Researcher: The target is a HIT domain-containing protein from the Parcubacteria group.

Target sequence: MEENCVFCSSRAEGGRTIFETEHFLLIYDNFPVSKGHALIVSKRHVLSMFELNSWEWCNLSAMVLSAKAYLDKIFHPDGYNVGINCGEAAGQTVFHLHIHVIPRYKGDVTDPRGGIRNLKKSLVPYLVRES

Starting minibinder: GFSPEERAEILELLREYHREKAAAEGTEPEVVESLDLNYVFIDAADAALLLAANSISLEEYKKFVRFHIEILRL

In silico complex, binder last:
């Protein structure tokens, strides 16, 4: 356990835990970008999903689908962005694996097209021109 | 693989899940005869339970099934 890791200590708090398995926690994000924004957090202190063993990988897939089922029932979102910042170059700031599960709602942004493709460069809609 | 006793426990939990799902949806419960379910996913909960059954310990699988029963009761 890392002394300064907020996610290593999150198991002790318990107050925001939606669901817990041997390998992962499903919790609400403390700084949500949308209603119902949740995190799937590894119990083992690892940097990214690329350090998971095969059991943890299978557990993670079930956790993602279980998170969707739960958030659907509570928040009724119209869609999701699911993502992981792996490494500092990708914007990771807490070096303990956490998967963002971000519910999305119609009209929550002006133009949602592109989604994750807009991280580095904005989607350009010129491809649909008629000439 | 699961022992015969473990299979019986899982089947009973799955039958409970499908009864709750049918009640929540106003439909007839799916009949669960075996653990050898096909790959057809009806929704996220079904997919999660199928993946858990094939990928984790019996005790972890039970946690997922119970969580999805709780979800149906919300």
């Amino acid at each position: 356990m890392e002394e300064n890791c907020v996610f290593c200590s999150s198991r002790a708090e318990g107050g925001r835990t939606i669901f817990e398995t041997e390998h992962f926690l499903l919790i609400y994000d403390n700084f949500p970008v949308s209603k119902g924004h949740a995190l799937i957090v590894s119990k083992r202190h690892v940097l990214s999903m690329f350090e998971l063993n095969s059991w943890e990988w299978c557990n993670l897939s079930a956790m993602v689908l279980s998170a969707k089922a739960y958030l659907d029932k509570i928040f009724h979102p119209d869609g999701y962005n699911v993502g992981i910042n792996c490494g500092e170059a990708a914007g990771q700031t807490v070096f303990h694996l956490h998967i963002h599960v971000i519910p999305r709602y119609k009209g929550d942004v002006t133009d949602p097209r592109g989604g994750i493709r807009n991280l580095k460069k904005s989607l350009v809609p010129y491809l649909v021109r008629e000439s | 693989g699961f022992s015969p006793e473990e299979r019986a426990e899982i089947l009973e939990l799955l039958r409970e899940y499908h009864r709750e799902k049918a009640a929540a949806e106003g439909t007839e419960p799916e009949v669960v005869e075996s653990l050898d379910l096909n790959y057809v996913f009806i929704d996220a909960a079904d997919a999660a339970l199928l993946l858990a059954a094939n990928s984790i310990s019996l005790e972890e699988y039970k946690k997922f099934v119970r969580f999805h029963i709780e979800i149906l009761r919300l």

Modeller: Every structure and binding effect discussed here is computed, not measured.

Researcher: Does F64→K make this a better or a worse binder?

Modeller: A far worse one, by prediction. F64, on the binder's third helix, rests against target F19, T21, A62 and M63, and with lysine there the binder cannot be reliably placed. That patch is mostly nonpolar, so it probably suits an aromatic ring much better than a charge that must shed water to fit.

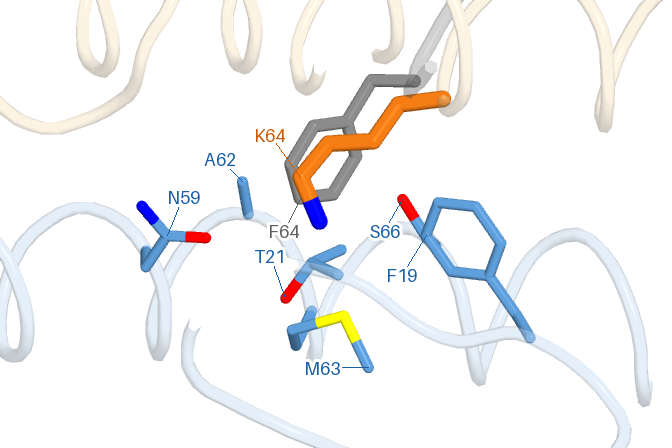
F64→K overlaid on the starting pose near target F19, T21, A62 and M63, with the old side chain gray, the new one orange and target residues blue. These views use one predicted model apiece and draw its polar contacts as dashes; the text goes by what most predictions agree on, which may be fewer bonds.

Researcher: After A52→G, how well does it bind?

Modeller: Probably far less well. A52, in the binder's second helix, only grazes target A62, yet the mutant has no dependable bound arrangement. So light a contact hardly explains that. Glycine favors helices much less than alanine does, so it may loosen the binder's own structure.

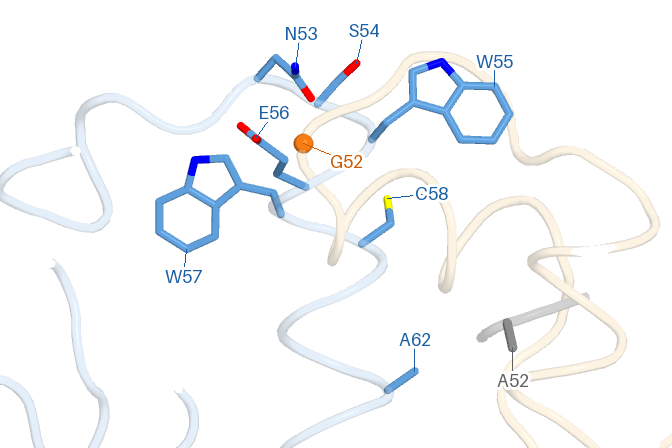
A52→G overlaid on the starting pose, near target W55, C58 and A62.

Researcher: Would I56→L/F67→K/L74→F help or hurt the interaction?

Modeller: It is predicted to hurt badly, leaving the docking uncertain. In the working design, the binder's loop residue I56 meets target N59, its third-helix F67 lies against target I18, F19, S66 and Y70, and its terminal L74 covers target Y70, K73 and I74. Charging that oily site at 67 is my main suspect, but the substitutions aren't separated.

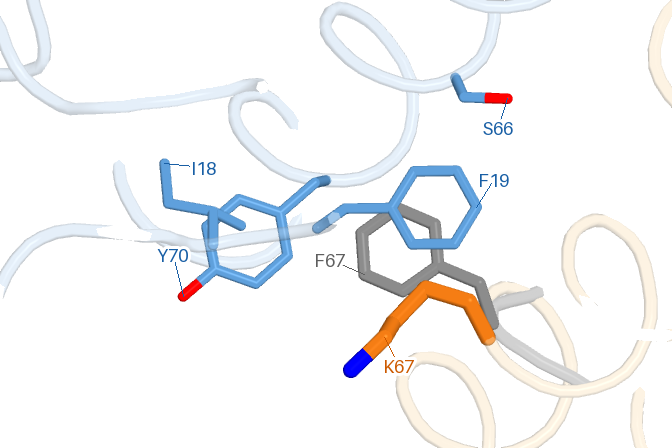
F67→K overlaid on the starting pose, with target I18, F19, S66 and Y70.

Researcher: Would you expect E60→A/K63→R/F67→A to help it engage the target?

Modeller: No, it should hinder engagement severely, and no convincing complex emerges. All these positions lie along the binder's third helix. Alanine cannot make E60's side-chain hydrogen bond to the backbone of target E22, or fill the space of the F67 ring. Arginine keeps the charge of K63, which leans on target F19. The truncations look costlier, though that is inference.

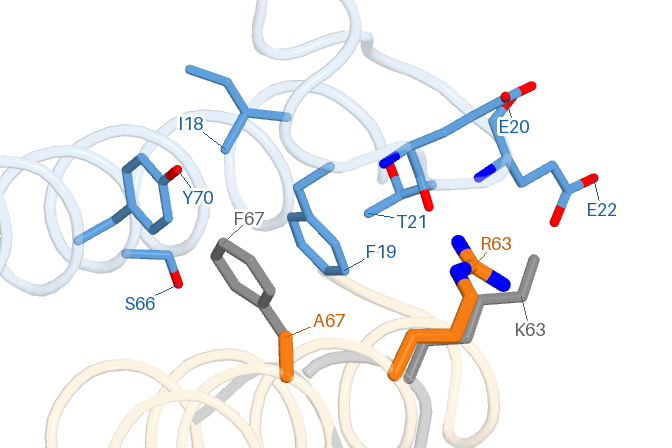
F67→A and K63→R overlaid on the starting pose, near target I18, F19, E20 and Y70.

Researcher: Does the F64→G mutant lose affinity?

Modeller: Yes, predicted affinity falls, though less steeply than with lysine, and the binder's position is again uncertain. Glycine adds no charge, but leaves nothing to cover target F19, T21, A62 and M63. Together, the mutants suggest that losing the ring is costly in itself and that a charge makes matters worse.

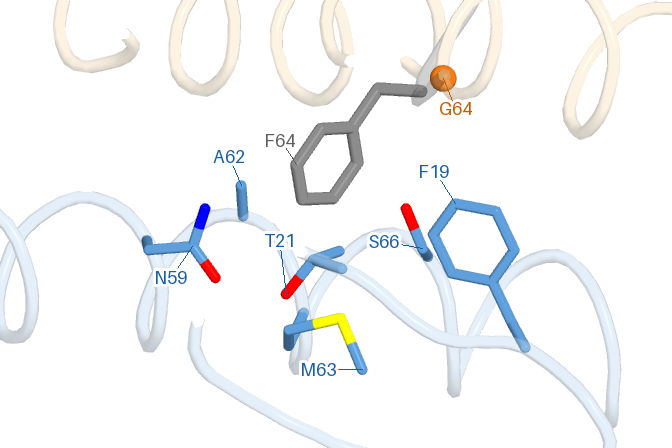
F64→G beside target F19, T21, A62 and M63.

Researcher: Is the binder better or worse with L51→M/K63→N/L74→M?

Modeller: Neither; it stays comparable in the prediction. Binder L51 sits against target S61, whereas methionine only brushes S61 and L65. Binder N63 keeps the contact with target F19 and adds a hydrogen bond to the E20 backbone. Binder M74, still nonpolar, covers target Y70, K73 and I74 as leucine does, and F64 gains target N59. Small gains and losses may cancel. These substitutions aren't kept.

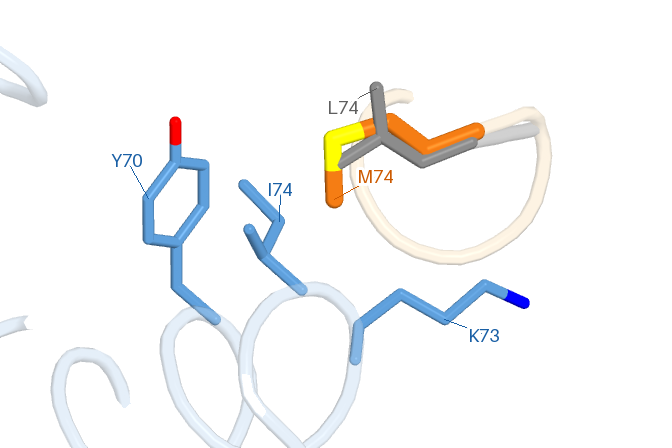
L74→M against target Y70, K73 and I74.

Researcher: How well does it bind after V31→E/A47→R/I56→S?

Modeller: Probably much less well, with no trustworthy placement. Binder V31 is in a loop with no lasting target contact, A47 just skims target L65, and I56 touches target N59. A bulky arginine could crowd the interface, while serine and glutamate remove nonpolar bulk that may support the fold. I can't single one out.

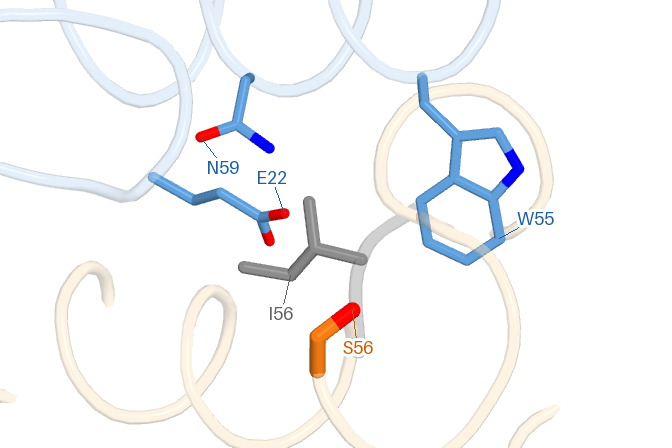
I56→S overlaid on the starting pose, near target E22, W55 and N59.

Researcher: Would L51→A help or hurt?

Modeller: Neither, really, as computed. Shortening this second-helix residue removes its contact with target S61. Binder I56 also loses target N59, while binder F64 picks it up. Leucine against a small polar serine apparently contributes little, consistent with methionine being tolerated earlier. The working design keeps L51.

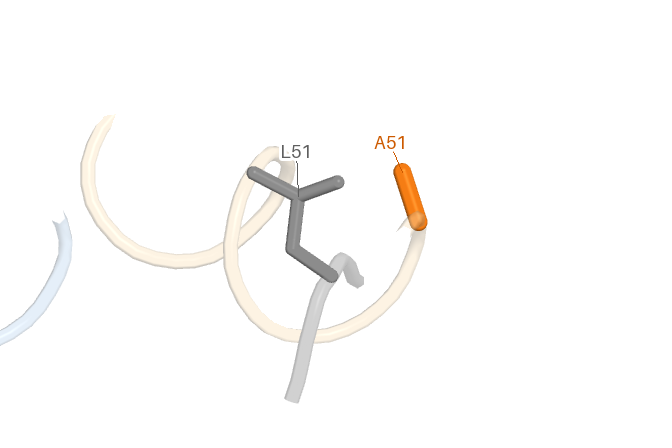
L51→A, with the earlier binder overlaid on the mutant's pose and no target residue near enough to draw.

Researcher: Should S55→F help it engage the target?

Modeller: Yes, it should help. Position 55, at the end of the binder's second helix, touches target C58 both before and after. The partner is unchanged, but a phenyl ring offers much more nonpolar surface than serine and plausibly covers the cysteine better. F55 enters the working design.

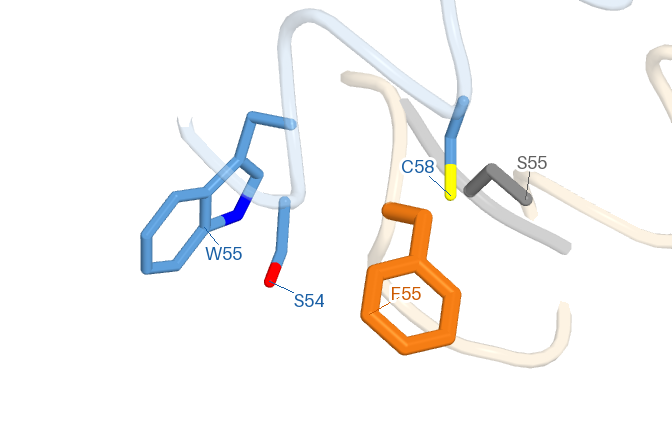
S55→F near target S54, W55 and C58.

Researcher: Does R19→E/E33→T/S57→P cost it affinity?

Modeller: No, it gains predicted affinity. Binder position 19 is in the first helix and 33 and 57 are in loops, and none holds a steady contact with the target before or after. Binder E60 even loses target T21, so contacts don't explain the gain. Proline might stiffen the turn into the third helix, but credit belongs to the set, which is carried forward.

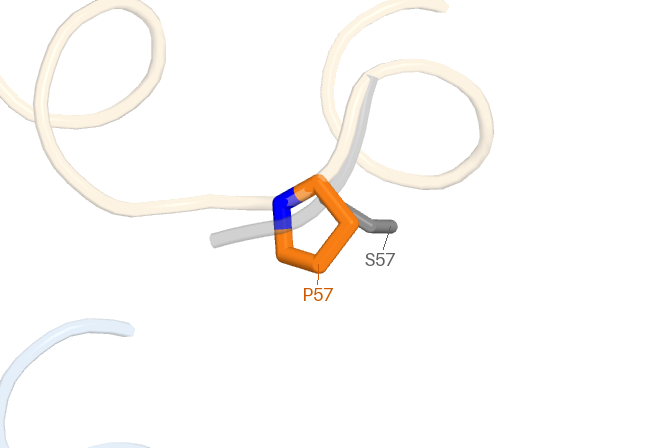
S57→P, with no target residue close enough to be shown.

Researcher: Would E60→A/F67→L/I71→V make a better or a worse binder?

Modeller: Much worse, the prediction says, with no well-defined complex. Binder E60 gives up its hydrogen bond to the target E22 backbone. The others stay nonpolar but shrink: F67 against target I18, F19, S66 and Y70, and I71 against target A69, Y70 and K73. Size and shape may matter as well as hydrophobicity, although the lost hydrogen bond confounds that reading.

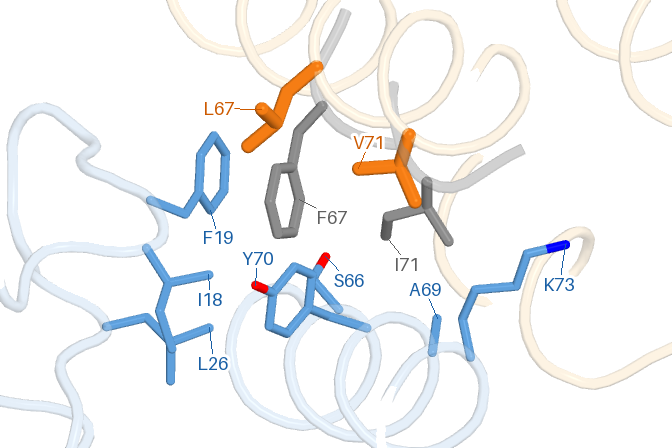
F67→L and I71→V overlaid on the working design's pose, near target I18, F19, A69, Y70 and K73.

Researcher: After N38→G, how does binding look?

Modeller: Probably far weaker. Neither residue at this binder loop position stays in touch with the target. Elsewhere, binder A47 loses target L65, while binder F64 gains target N59 and S66. Those shifts don't account for so large a drop. Perhaps glycine makes the loop leading to the second helix too flexible.

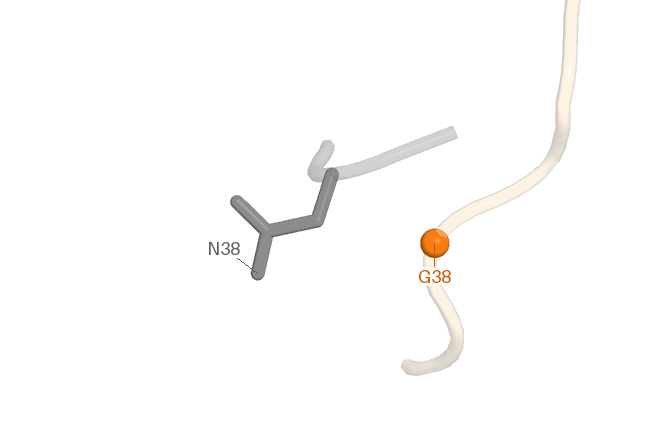
N38→G, with the earlier binder overlaid on the mutant's pose and no target residue within drawing range.

Researcher: Does E60→D help or hurt the interaction?

Modeller: It hurts considerably in the prediction. The shorter acid keeps the hydrogen bond to the target E22 backbone, and still sits near that residue's like charge. It adds a contact with target T21 and a hydrogen bond to target N59, and binder F64 gains target S66. The contacts look richer and leave the loss unexplained. E60 stays.

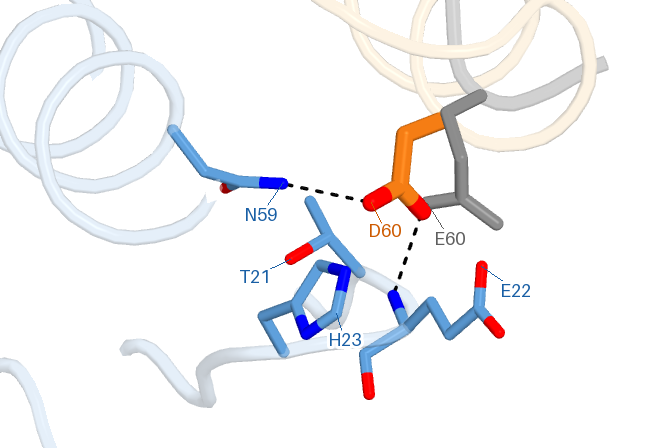
E60→D among target T21, E22, H23 and N59.

Researcher: Would you expect F55→Y/H68→F/I71→A to improve engagement?

Modeller: No, it should be a major hindrance, and the binding mode becomes unclear. Binder H68 hydrogen-bonds to target S66, which phenylalanine cannot do. Alanine removes most of the I71 side chain that meets target A69, Y70 and K73, and tyrosine adds a hydroxyl to the ring beside target C58. Any of these could contribute.

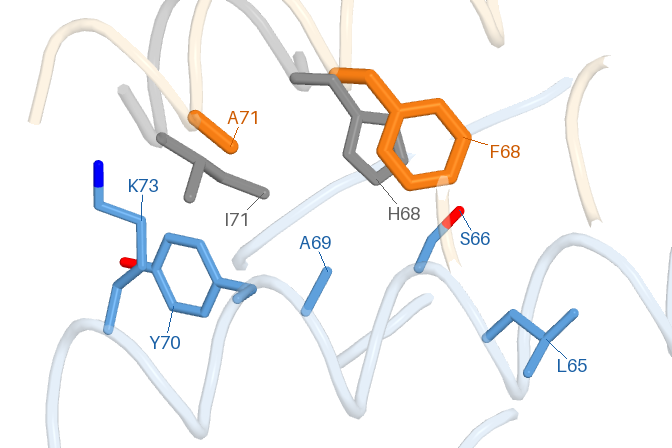
I71→A and H68→F near target L65, S66, A69, Y70 and K73.

Researcher: Does the I10→K/Y39→R/E60→D mutant lose affinity?

Modeller: No, its computed affinity rises, and it becomes the working design. Binder positions 10, in the first helix, and 39, in a loop, have no persistent target contact either way. Binder D60 keeps the bond to the target E22 backbone and adds target T21, while binder F2 now reaches target W55. Since E60→D alone does badly in the same background, one or both of its companions make the difference, perhaps by adjusting the fold or the overall charge.

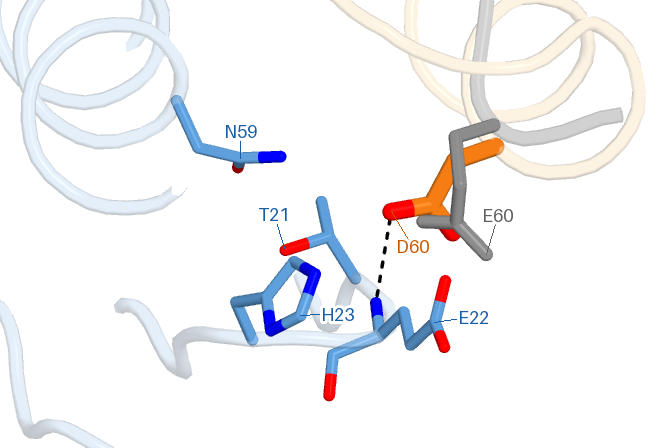
E60→D shown with target T21, E22, H23 and N59.

Researcher: How would you assess A44→K/A47→V/F67→R, better or worse?

Modeller: Far worse by prediction, without a credible docked structure. On the binder's second helix, A44 lies against target K68 and A47 against target L65. Lysine would put like charges together, and branched valine may fit poorly. Arginine at 67 brings charge to the nonpolar surface of target I18, F19 and Y70. Every mutant replacing F67 fares badly, though always with other substitutions present.

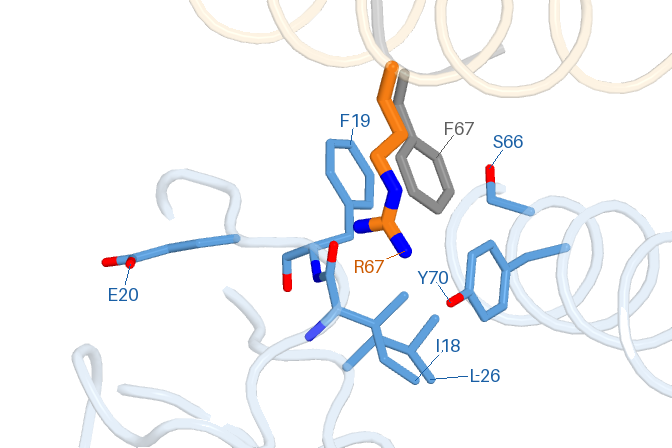
F67→R overlaid on the working design's pose, near target I18, F19, S66 and Y70.

Researcher: With L37→P, how well does it bind?

Modeller: Probably better than before, so the working design takes it. Neither leucine nor proline in this binder loop makes a sustained target contact. However, binder I56 gains target C58, and F64 gains target N59 and S66. Proline may steady the loop and so seat the helices better. F64 makes the same gains with N38→G, so they alone can't be the explanation.

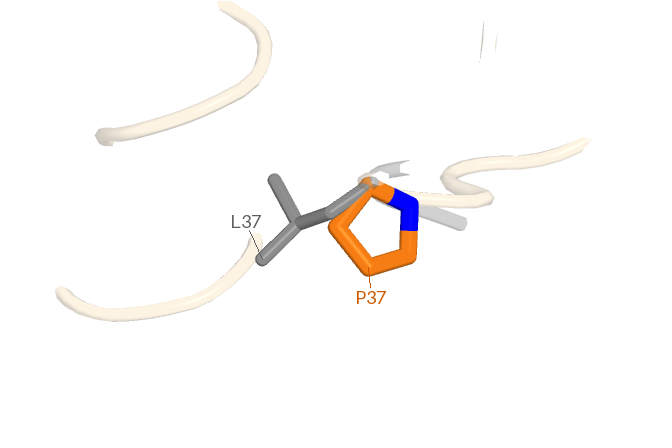
L37→P, with no target residue near enough to appear.

Researcher: Would A47→L/D60→Y/H68→F help or hurt?

Modeller: It is expected to hurt greatly, and the binder finds no reliable seat. In the working design, binder D60 hydrogen-bonds to target N59 and the E22 backbone, and H68 to target S66. Tyrosine removes the charge clash with E22, but these bulky rings probably sacrifice the bonds. Leucine at 47 may also crowd target L65. The individual costs are unresolved.

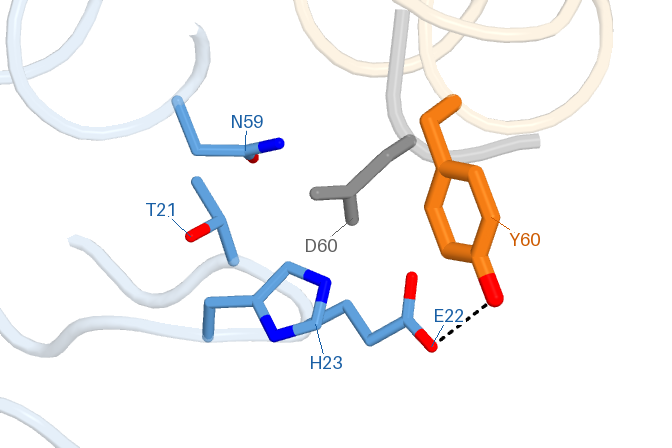
D60→Y beside target T21, E22, H23 and N59.

Researcher: Would A45→L/K63→R/L74→T help it engage the target?

Modeller: No, modelled engagement is far poorer. Binder R63 still leans on target F19, but T74 merely grazes target K73, where leucine covers Y70, K73 and I74. Binder position 45 trades a faint touch on target A69 for one on L65. Meanwhile binder A44 loses target K68, and A47 and A48 lose target L65. The larger L45 may lift the second helix as the smaller, polar T74 releases the tail, though neither is isolated.

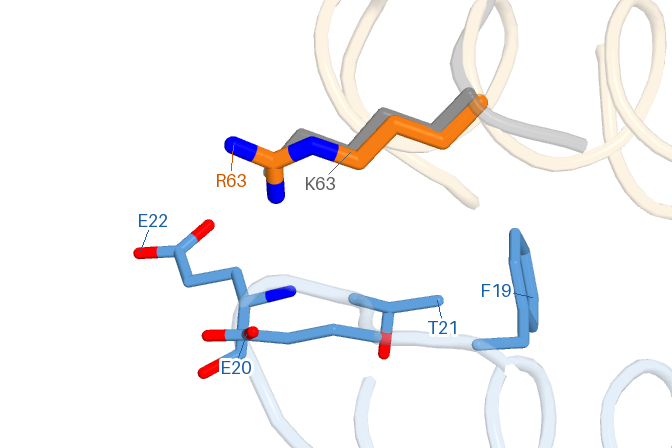
K63→R near target F19, E20, T21 and E22.

Researcher: Which design comes out best overall?

Modeller: The one carrying I10→K/R19→E/E33→T/L37→P/Y39→R/S55→F/S57→P/E60→D. It is predicted to bind far better than the starting design, with a confidently modelled interface.

Its sequence is: GFSPEERAEKLELLREYHEEKAAAEGTEPEVVTSLDPNRVFIDAADAALLLAANFIPLEDYKKFVRFHIEILRL

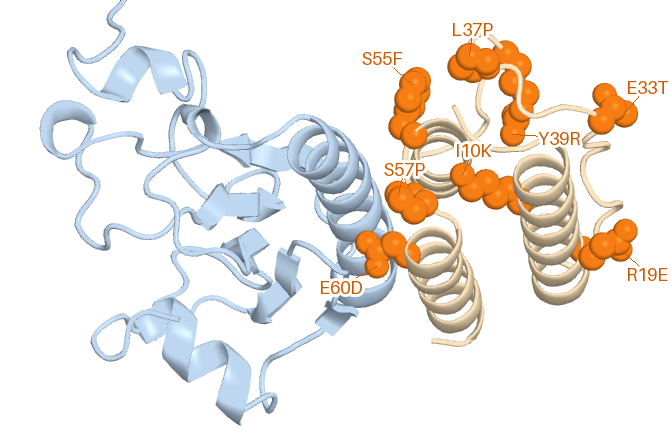
The whole final complex, with the target pale blue, the binder pale orange and side chains that differ from the start as orange spheres.

Researcher: What does this target want from a binder?

Modeller: The predictions favor a large nonpolar face on the binder's third helix. F64, against target F19, A62 and M63, has the clearest support. F67, I71 and a long nonpolar residue at 74 extend that face across target I18, Y70 and I74. They also favor hydrogen-bonding side chains at binder 60, for the target E22 backbone, and 68, for target S66, although aspartate at 60 pays off only in combination. Evidence for these positions beyond 64 comes mostly from grouped substitutions.

On the binder's second helix, they favor small alanines at 44, 45, 47, 48 and 52, facing the target helix that carries L65 and K68, and phenylalanine at 55 against target C58. Position 51 is forgiving. Nearby, binder F2 and P57 rest on target W55, and proline at binder 37 seems to help indirectly.

The predictions argue against charging or shrinking the nonpolar face, crowding the alanines, or placing glycine at binder 38, 52 or 64.